# Mutations in a minibinder directed at a Bacillaceae MutT protein

## The starting design

The starting design is a 70-residue minibinder with two helices and a short C-terminal tail, modelled against a Bacillaceae protein annotated as DNA mismatch repair protein MutT. All structures and binding effects described here are predicted by computation, and none has been measured.

Target sequence: MSDYIGYIRNLVGKNPLIMVVAGVIVVNEKNEILLQKRSDNSEWGFPGGYMEMGESLTETAKREVYEETGLTLSSLTLLGMYSGEGYHRTLPNGDQVQLVKAMFIGREFSGEIRKDEESLDIKFFTQEEMPKLWTSHEKVWQDYLKFSGQPTIE

Starting binder sequence: HHLTTPEMVAIMAKLEPQRDALQKELAALEAKYGPGSDHPEAVAVRARLEAVEDRLNPVYKKFDKRMLNQ

The two are predicted to dock like this:
């Protein structure tokens, strides 16, 4: 089933859902960071998206990066798992979702950047030129800067 | 041109009552004829429900994903 979000929303209506998301800090050989600017806001963030039925976390992460950016990741390192109060969303239509987010670091990839229709822009930034990130992505970014091999678990 | 967030909200607001009414109708028919019944009335309502869901599903997918950056 490749559209779990639609499937489950039709069954539960406005009742809250718990959903799993996976995203990746993609880092190239120059230590530049891949960011995307989604069409619905002006802030930058890491590529990622919702888990589909039957996927592992790394499969979700790789599929979402490929769909959004065109890049094919090979190996991933777990940066952290994020949940709790800061990961609850009440959407403009009243739908509620509680997120469990897995964030990975991806340094090995192939392919050429190709943005999807949801992205205004996708590019690599030097770490000195990092733009303002969406608030929850800022926490992830700070965890990346401190990362020493032990994942954050929140 | 892509759907704006207000346009997606409007589509969901229009279609969700139709989906809810069809779900209620189907539930009544399945209580009468059995879950998953092949009775012609149940088949017809199920097809109409699926048509509405097919219009809603892409909107839910795009909407929920767009909101991940909120």
């Amino acid at each position: 089933m490749s559209d779990y979000i639609g499937y489950i929303r039709n069954l539960v209506g406005k009742n809250p859902l718990i959903m799993v998301v996976a995203g990746v800090i993609v880092v190239n050989e120059k230590n530049e960071i891949l960011l995307q600017k989604r069409s619905d806001n002006s802030e930058w963030g890491f590529p990622g998206g919702y888990m589909e039925m039957g996927e592992s976390l790394t499969e979700t992460a790789k599929r979402e990066v490929y769909e959004e950016t065109g890049l094919t990741l090979s190996s991933l390192t777990l940066l952290g798992m994020y949940s709790g109060e800061g990961y609850h969303r009440t959407l403009p239509n009243g739908d509620q979702v509680q997120l469990v987010k897995a964030m990975f670091i991806g340094r090995e990839f192939s392919g050429e950047i190709r943005k999807d229709e949801e992205s205004l822009d996708i590019k690599f930034f030097t770490q000195e030129e990092m733009p303002k990130l969406w608030t929850s992505h800022e926490k992830v970014w700070q965890d990346y800067l401190k990362f020493s091999g032990q994942p954050t678990i929140e | 041109h892509h759907l704006t967030t207000p346009e997606m909200v409007a589509i969901m607001a229009k279609l969700e009552p139709q989906r809810d009414a069809l779900q209620k109708e189907l539930a009544a028919l399945e209580a009468k004829y059995g879950p998953g019944s092949d009775h012609p009335e149940a088949v017809a309502v199920r097809a109409r429900l699926e048509a509405v869901e097919d219009r809603l599903n892409p909107v839910y997918k795009k909407f929920d994903k767009r909101m991940l950056n909120q």

The binder's first helix touches target Pro92 and Asn93 through Thr5, Val9 and Met12, and hydrogen-bonds to target Asn10 through Arg19 and Gln23. Its second helix runs along the target's N-terminal helix and places Phe63 and Met67 against target Leu91 and Pro92. The tail reaches target Val21, Arg38, Leu99 and Trp134.

Each trial mutates the baseline, meaning the best design so far, and is compared with it.

## Trial 1: Glu53 to Gln

Binder Glu53, in the second helix, rests against target Asn10. Replacing it with Gln has a neutral predicted effect, and the baseline stays. Gln53 makes the same contact, which suggests that the negative charge matters little here.

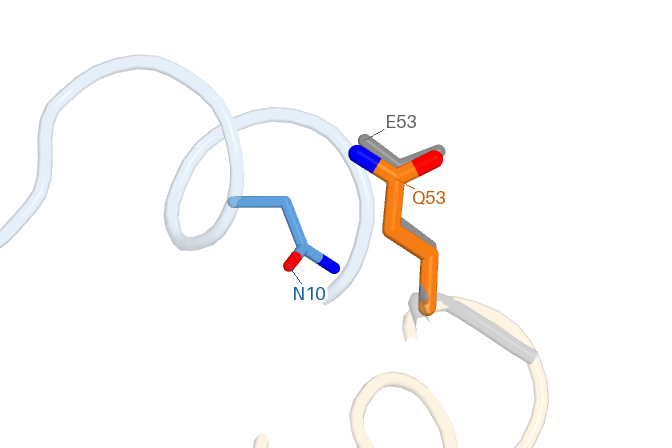
Glu53 to Gln beside target Asn10, with the old side chain in gray, the new one in orange and target residues in blue. Throughout, dashed lines are the polar contacts of just the one model drawn; the text follows the consensus of the predictions, so the two can differ.

## Trial 2: Asn69 to Glu

In the binder's tail, Asn69 packs against and hydrogen-bonds to target Arg38, and forms a backbone hydrogen bond with target Trp134. With Glu here, the design ranks about level with the baseline and is not adopted. Glu69 touches both residues but loses the hydrogen bonds and forms no salt bridge with Arg38. New backbone bonds between binder Gln70 and target Ser136 may compensate.

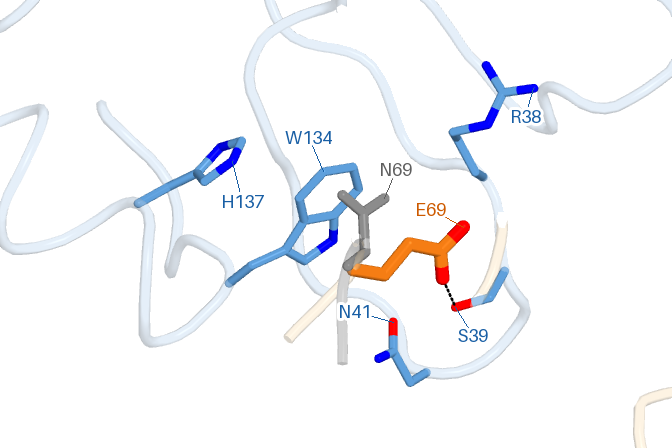
Asn69 to Glu, with target Arg38, Ser39, Asn41, Trp134 and His137.

## Trial 3: Asn69 to Ala

The same binder residue, bonded to target Arg38 and Trp134, now becomes Ala. The modelled interface is essentially unchanged in quality, so Asn stays. Ala69 touches only Trp134. Since both Glu and Ala are tolerated, the hydrogen bond to Arg38 appears dispensable.

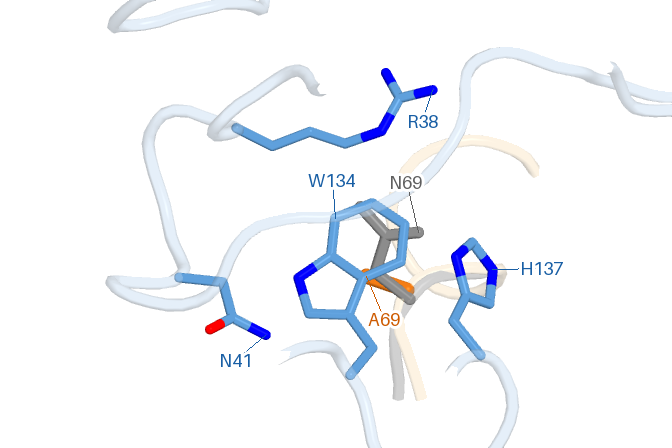
Asn69 to Ala, with target Arg38, Asn41, Trp134 and His137.

## Trial 4: Val9 to Ser

Binder Val9, in the first helix, lies against the target loop residues Pro92 and Asn93. The predicted effect of Ser is negative, and the mutation is discarded. The variant cannot be placed reliably on the target, so its contacts are unknown. A small polar side chain may remove nonpolar surface that helps seat the helix against this loop.

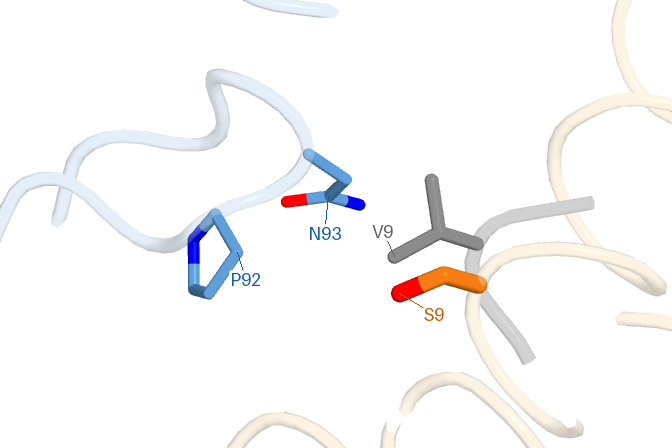
Val9 to Ser, with target Pro92 and Asn93.

## Trial 5: Asp54 to Asn

Asp54, in the binder's second helix, has no persistent contact with the target. The Asn variant ranks about the same, leaving the baseline in place. Asn54 also stays clear of the target, and the contacts gained and lost elsewhere have no apparent net effect.

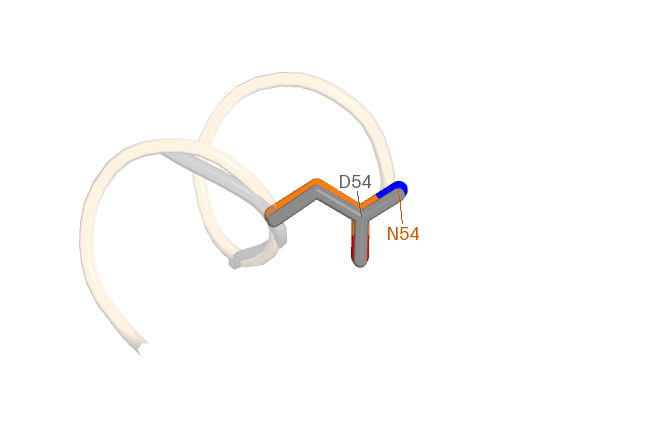
Asp54 to Asn, with no target residue near enough to be drawn.

## Trial 6: Asn57 to Ser

Binder Asn57 faces the target's N-terminal helix, touching Gly6 and hydrogen-bonding to Asn10. With Ser, the modelled interface improves, and this variant becomes the baseline. Ser57 keeps both interactions, while binder Glu53 gains a backbone hydrogen bond with Asn10. A shorter polar side chain may let the two helices fit together more comfortably, although the contacts change too little to establish this.

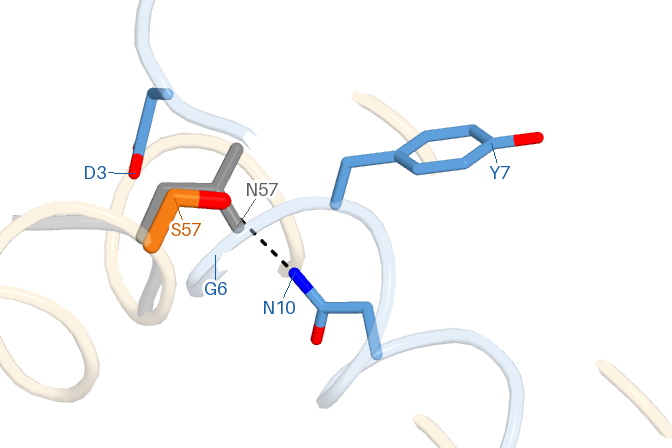
Asn57 to Ser, with target Asp3, Gly6, Tyr7 and Asn10.

## Trial 7: Met67 to Ile

Near the end of the binder's second helix, Met67 covers target Leu91 and Pro92. The Ile variant ranks lower and is set aside. Ile67 keeps Leu91 but loses Pro92. Both side chains are hydrophobic, so shape is the likelier cause: Ile branches next to the backbone and may be unable to turn toward the proline.

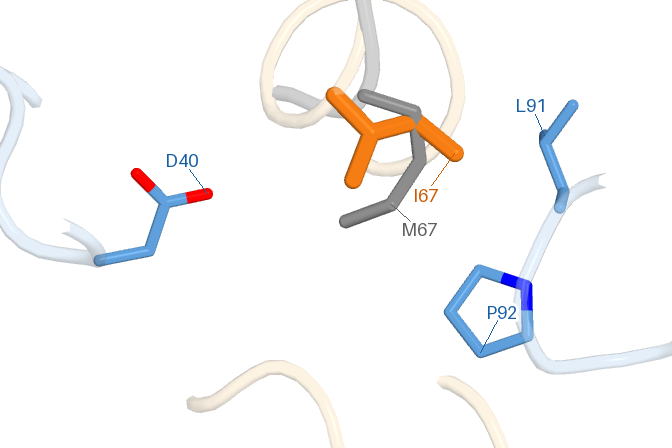
Met67 to Ile, with target Asp40, Leu91 and Pro92.

## Trial 8: Phe63 to Trp

The ring of binder Phe63 sits against target Leu91, Pro92 and Asn93. When it becomes Trp, the modelled interface deteriorates, so Phe is retained. Trp63 touches the same residues and even adds a hydrogen bond to Asn93. The contacts do not explain the result, though the larger ring may fit this loop less well.

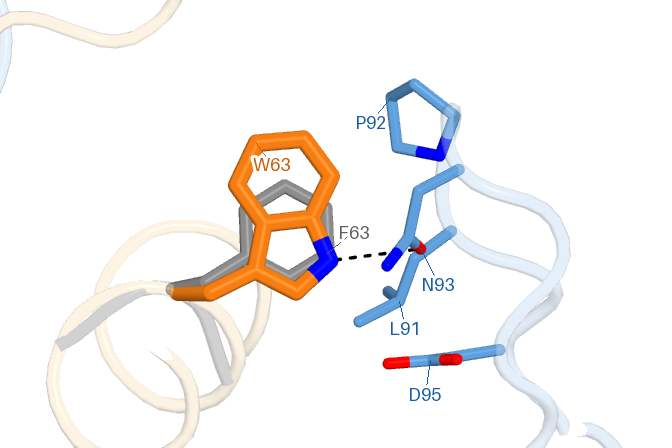
Phe63 to Trp, with target Leu91, Pro92, Asn93 and Asp95.

## Trial 9: Leu56 to Met

Binder Leu56, in the second helix, only grazes target Asn10. Substituting Met has a negative predicted effect, and the baseline stands. Met56 is equally peripheral, but binder Met12 loses its contact with target Asn93. The cause may be indirect, such as altered packing between the binder's own helices.

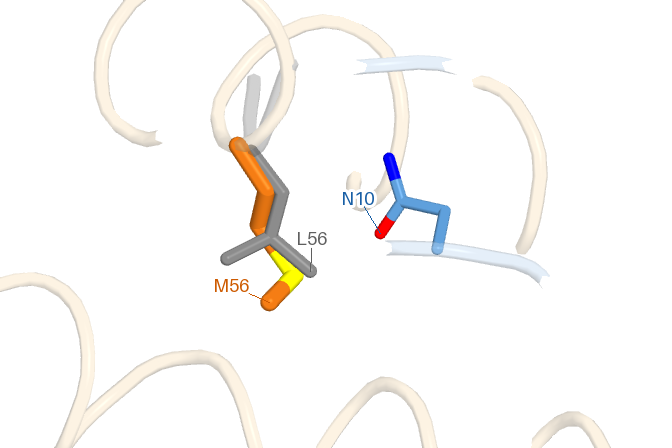
Leu56 to Met, with target Asn10.

## Trial 10: Ser57 to Tyr, Arg66 to Glu and Gln70 to Leu

Binder Ser57 touches target Gly6 and bonds to Asn10, Arg66 forms a salt bridge with target Asp40, and Gln70 brushes target Asn41 and Trp134. With Tyr, Glu and Leu in their respective places, the design ranks far lower and is dropped. No dependable binding arrangement emerges. Tyr57 may crowd the target helix, and Glu66 may repel Asp40, but the individual effects cannot be separated.

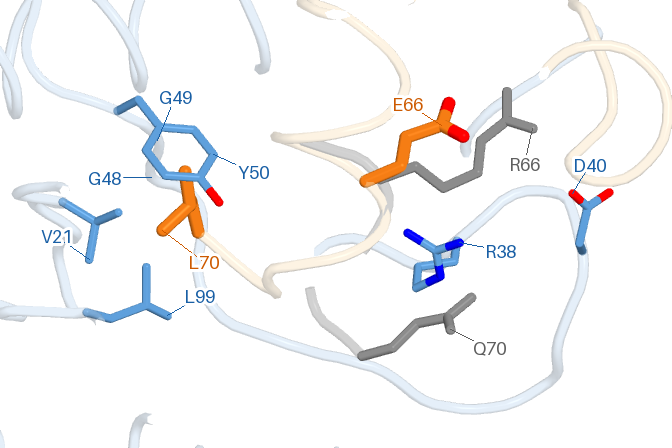
Gln70 to Leu and Arg66 to Glu, with the variant superimposed on the earlier design's pose, near target Val21, Arg38, Asp40, Gly48, Gly49, Tyr50 and Leu99.

## Trial 11: Leu68 to Pro

Leu68, in the binder's tail, nestles among target Val21, Gly49, Tyr50 and Leu99. The predicted effect of Pro is negative, and Leu remains. Pro68 gives up all these contacts and makes only a glancing one with target Arg38, while binder Asp64 loses its salt bridge to target Arg9. Proline probably lacks the reach for this hydrophobic patch, and its constrained backbone may redirect the tail.

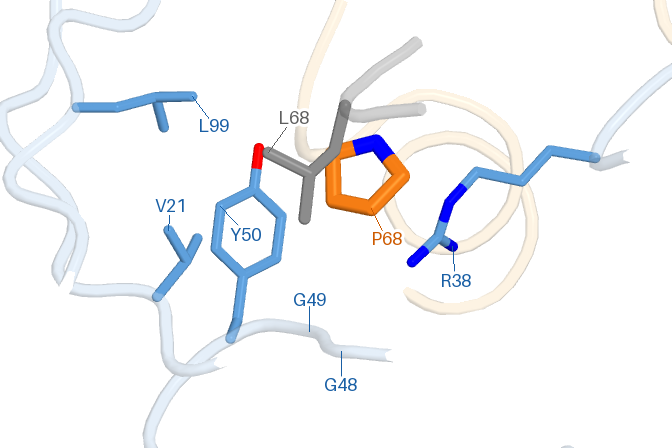
Leu68 to Pro, with target Val21, Arg38, Gly48, Gly49, Tyr50 and Leu99.

## Trial 12: Asp64 to Tyr

Binder Asp64, in the second helix, touches target Ile5 and Tyr50 and forms a salt bridge with target Arg9, but also lies near the like-charged target Asp95. The Tyr variant ranks higher and takes over as the baseline.

Tyr64 packs against target Ile5, Arg9, Met19, Tyr50, Leu91, Asp95 and Val97, and hydrogen-bonds to Arg9 and Asp95. The site combines hydrophobic walls with charges of both signs. Tyrosine likely suits it because the ring covers nonpolar surface, while the neutral hydroxyl can both donate and accept a hydrogen bond without repelling Asp95.

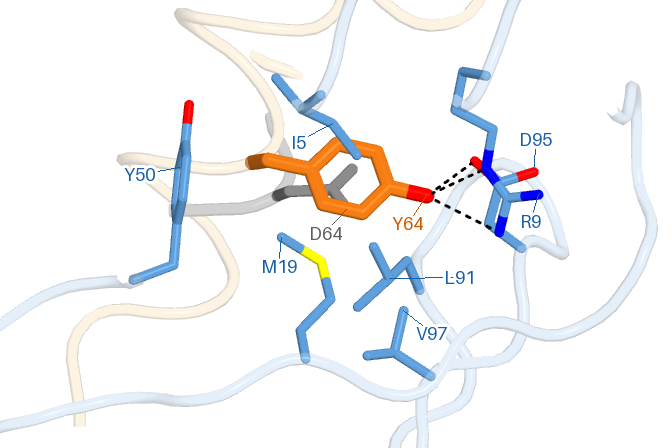
Asp64 to Tyr, with target Ile5, Arg9, Met19, Tyr50, Leu91, Asp95 and Val97.

## Trial 13: Arg66 to Lys, Met67 to Asn and Gln70 to Tyr

In this baseline, binder Arg66 touches target Asp40 and pairs with Glu118, Met67 covers target Leu91 and Pro92, and Gln70 rests on target Trp134. With Lys, Asn and Tyr respectively, the modelled interface improves, and all three mutations are carried forward.

Lys66 exchanges the old contacts for a backbone hydrogen bond with target Arg38. Asn67 keeps Pro92, the contact that Ile67 lacks. Tyr70 packs among target Val21, Gly48, Lys101, Trp134 and His137, hydrogen-bonds to the backbone of Phe46 and Gly48, and forms backbone hydrogen bonds with Lys101 and Ser136. Binder Leu68 and Asn69 also engage target Arg89. Anchoring of the tail by Tyr70 is a plausible explanation, but the gain can be credited only to the combination.

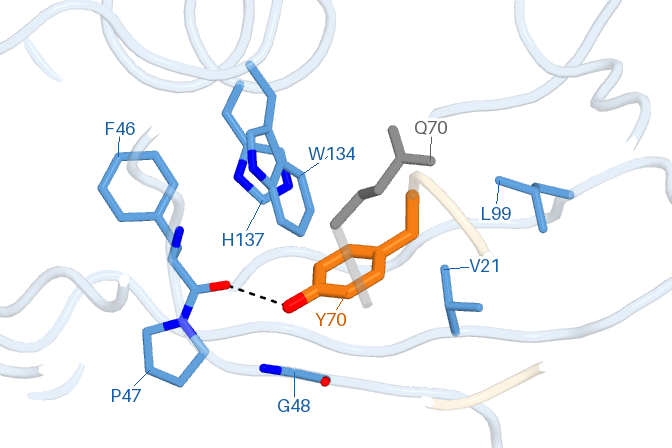
Gln70 to Tyr, with target Val21, Phe46, Pro47, Gly48, Leu99, Trp134 and His137.

## Trial 14: Tyr60 to His, Lys61 to Leu and Tyr64 to Ile

Binder Tyr60 lies on target Gly6 and Arg9, Lys61 touches target Asp3, and Tyr64 occupies its hydrophobic site while bonding to target Arg9 and Asp95. The predicted effect of introducing His, Leu and Ile is strongly negative, and the baseline is kept.

His60 retains only Arg9, and Leu61 touches Asp3 and target Tyr50. Ile64 contacts target Ile5, Met19 and Tyr50 but loses Leu91 and the hydrogen bonds. Binder Lys65 also loses its salt bridges to target Glu64 and Glu68. Removing both tyrosines probably weakens the centre of the modelled interface, though no single mutation is isolated.

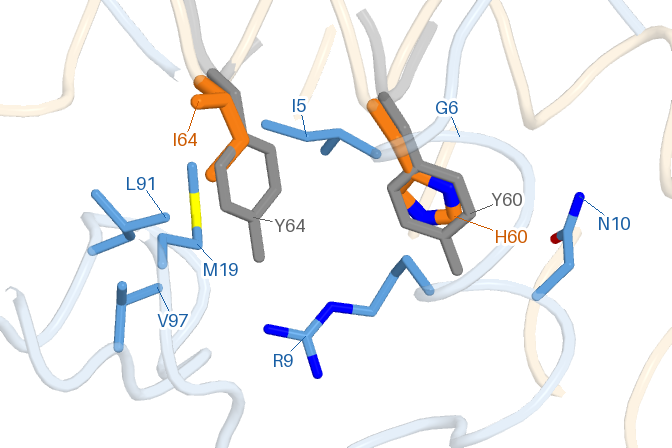
Tyr64 to Ile and Tyr60 to His, with target Ile5, Gly6, Arg9, Asn10, Met19, Leu91 and Val97.

## Trial 15: Tyr60 to Glu

Binder Tyr60, which covers target Gly6 and Arg9, is here mutated alone, to Glu. The variant ranks lower and is not kept. Glu60 only skims target Ile5, Gly6 and Arg9, without forming a salt bridge, and binder Glu53 and Ser57 lose their hydrogen bonds with target Asn10. Because glycine has no side chain, it leaves a flat stretch of helix that a broad ring probably covers best, consistent with His60 also losing Gly6.

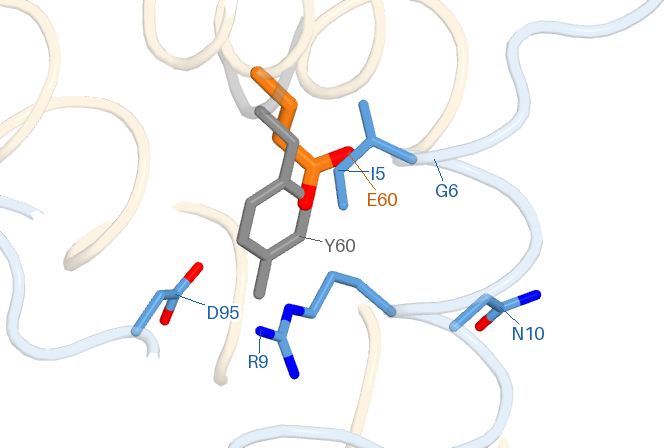
Tyr60 to Glu, with target Ile5, Gly6, Arg9, Asn10 and Asp95.

## Trial 16: Glu16 to Met

Glu16, in the binder's first helix, forms a salt bridge with target Lys14 in the starting design but has only marginal contact with it in this baseline. With Met, the modelled interface deteriorates, so Glu stays. Met16 is just as loosely engaged. Further away, binder Glu53 and Ser57 lose hydrogen bonds with target Asn10, and Tyr60 leaves target Gly6. The acidic side chain may help orient the binder, but the local contacts offer no clear explanation.

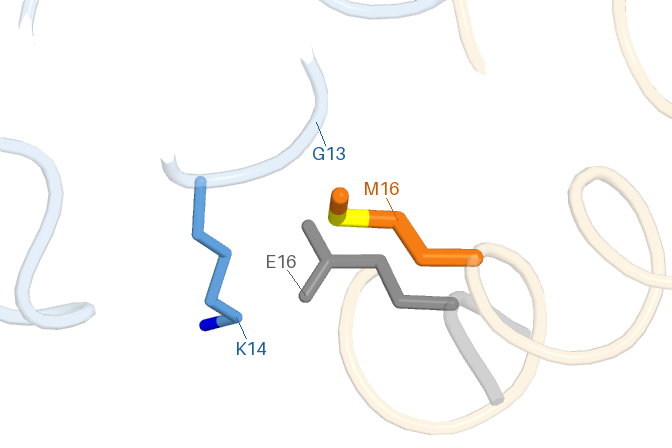
Glu16 to Met, with target Gly13 and Lys14.

## Trial 17: Gln23 to Met

Binder Gln23, in the first helix, hydrogen-bonds to the backbone of target Asn10. The predicted effect of Met is negligible, and the baseline is unchanged. Met23 lacks that bond and only lightly touches Asn10 and target Leu11, suggesting that this peripheral interaction contributes little.

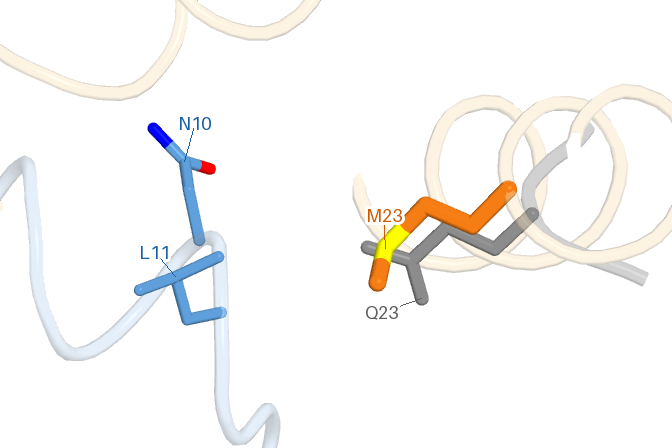
Gln23 to Met, with target Asn10 and Leu11.

## The final design

The best design overall comes from trial 13 and carries Asn57 to Ser, Asp64 to Tyr, Arg66 to Lys, Met67 to Asn and Gln70 to Tyr. It ranks far higher than the starting design, and its interface is predicted with confidence.

Final binder sequence: HHLTTPEMVAIMAKLEPQRDALQKELAALEAKYGPGSDHPEAVAVRARLEAVEDRLSPVYKKFYKKNLNY

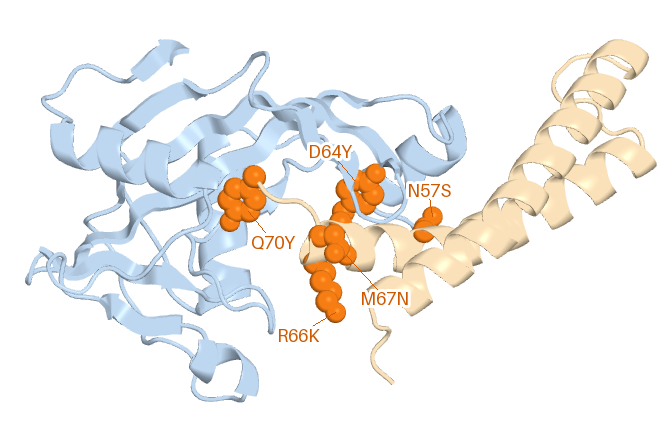
The whole final complex, with the target in pale blue, the binder in pale orange and side chains that differ from the start as orange spheres.

## What the predictions favor against this target

The predictions favor an interface built on the binder's second helix and tail. Position 64 suits tyrosine, with hydrophobic bulk for target Ile5, Met19 and Leu91 and a hydroxyl for Arg9 and Asp95. Along the target's N-terminal helix, they favor the broad ring of binder Tyr60 over Gly6 and a small hydrogen-bonding residue, Ser57, beside Asn10.

Against the target's Leu91 to Asn93 segment, the preferred binder residues are nonpolar Val9, aromatic Phe63 and a side chain at 67 that reaches Pro92. In the tail, Leu68 supplies hydrophobic packing against target Met19 and Leu99. Tyr70 fills the site between target Val21, Gly48 and Trp134, although its benefit is seen only together with Lys66 and Asn67. Binder Lys65 provides a positive charge for target Glu64, Glu67 and Glu68.

Binder positions 23, 53, 54 and 69 tolerate the substitutions tried. The predictions argue against Ser at 9, Glu at 60, Trp at 63, Ile at 67 and Pro at 68, and against both the Tyr57, Glu66 and Leu70 combination and the His60, Leu61 and Ile64 combination. They also disfavor Met at 16 or 56, so a position with little target contact should not be assumed free to change.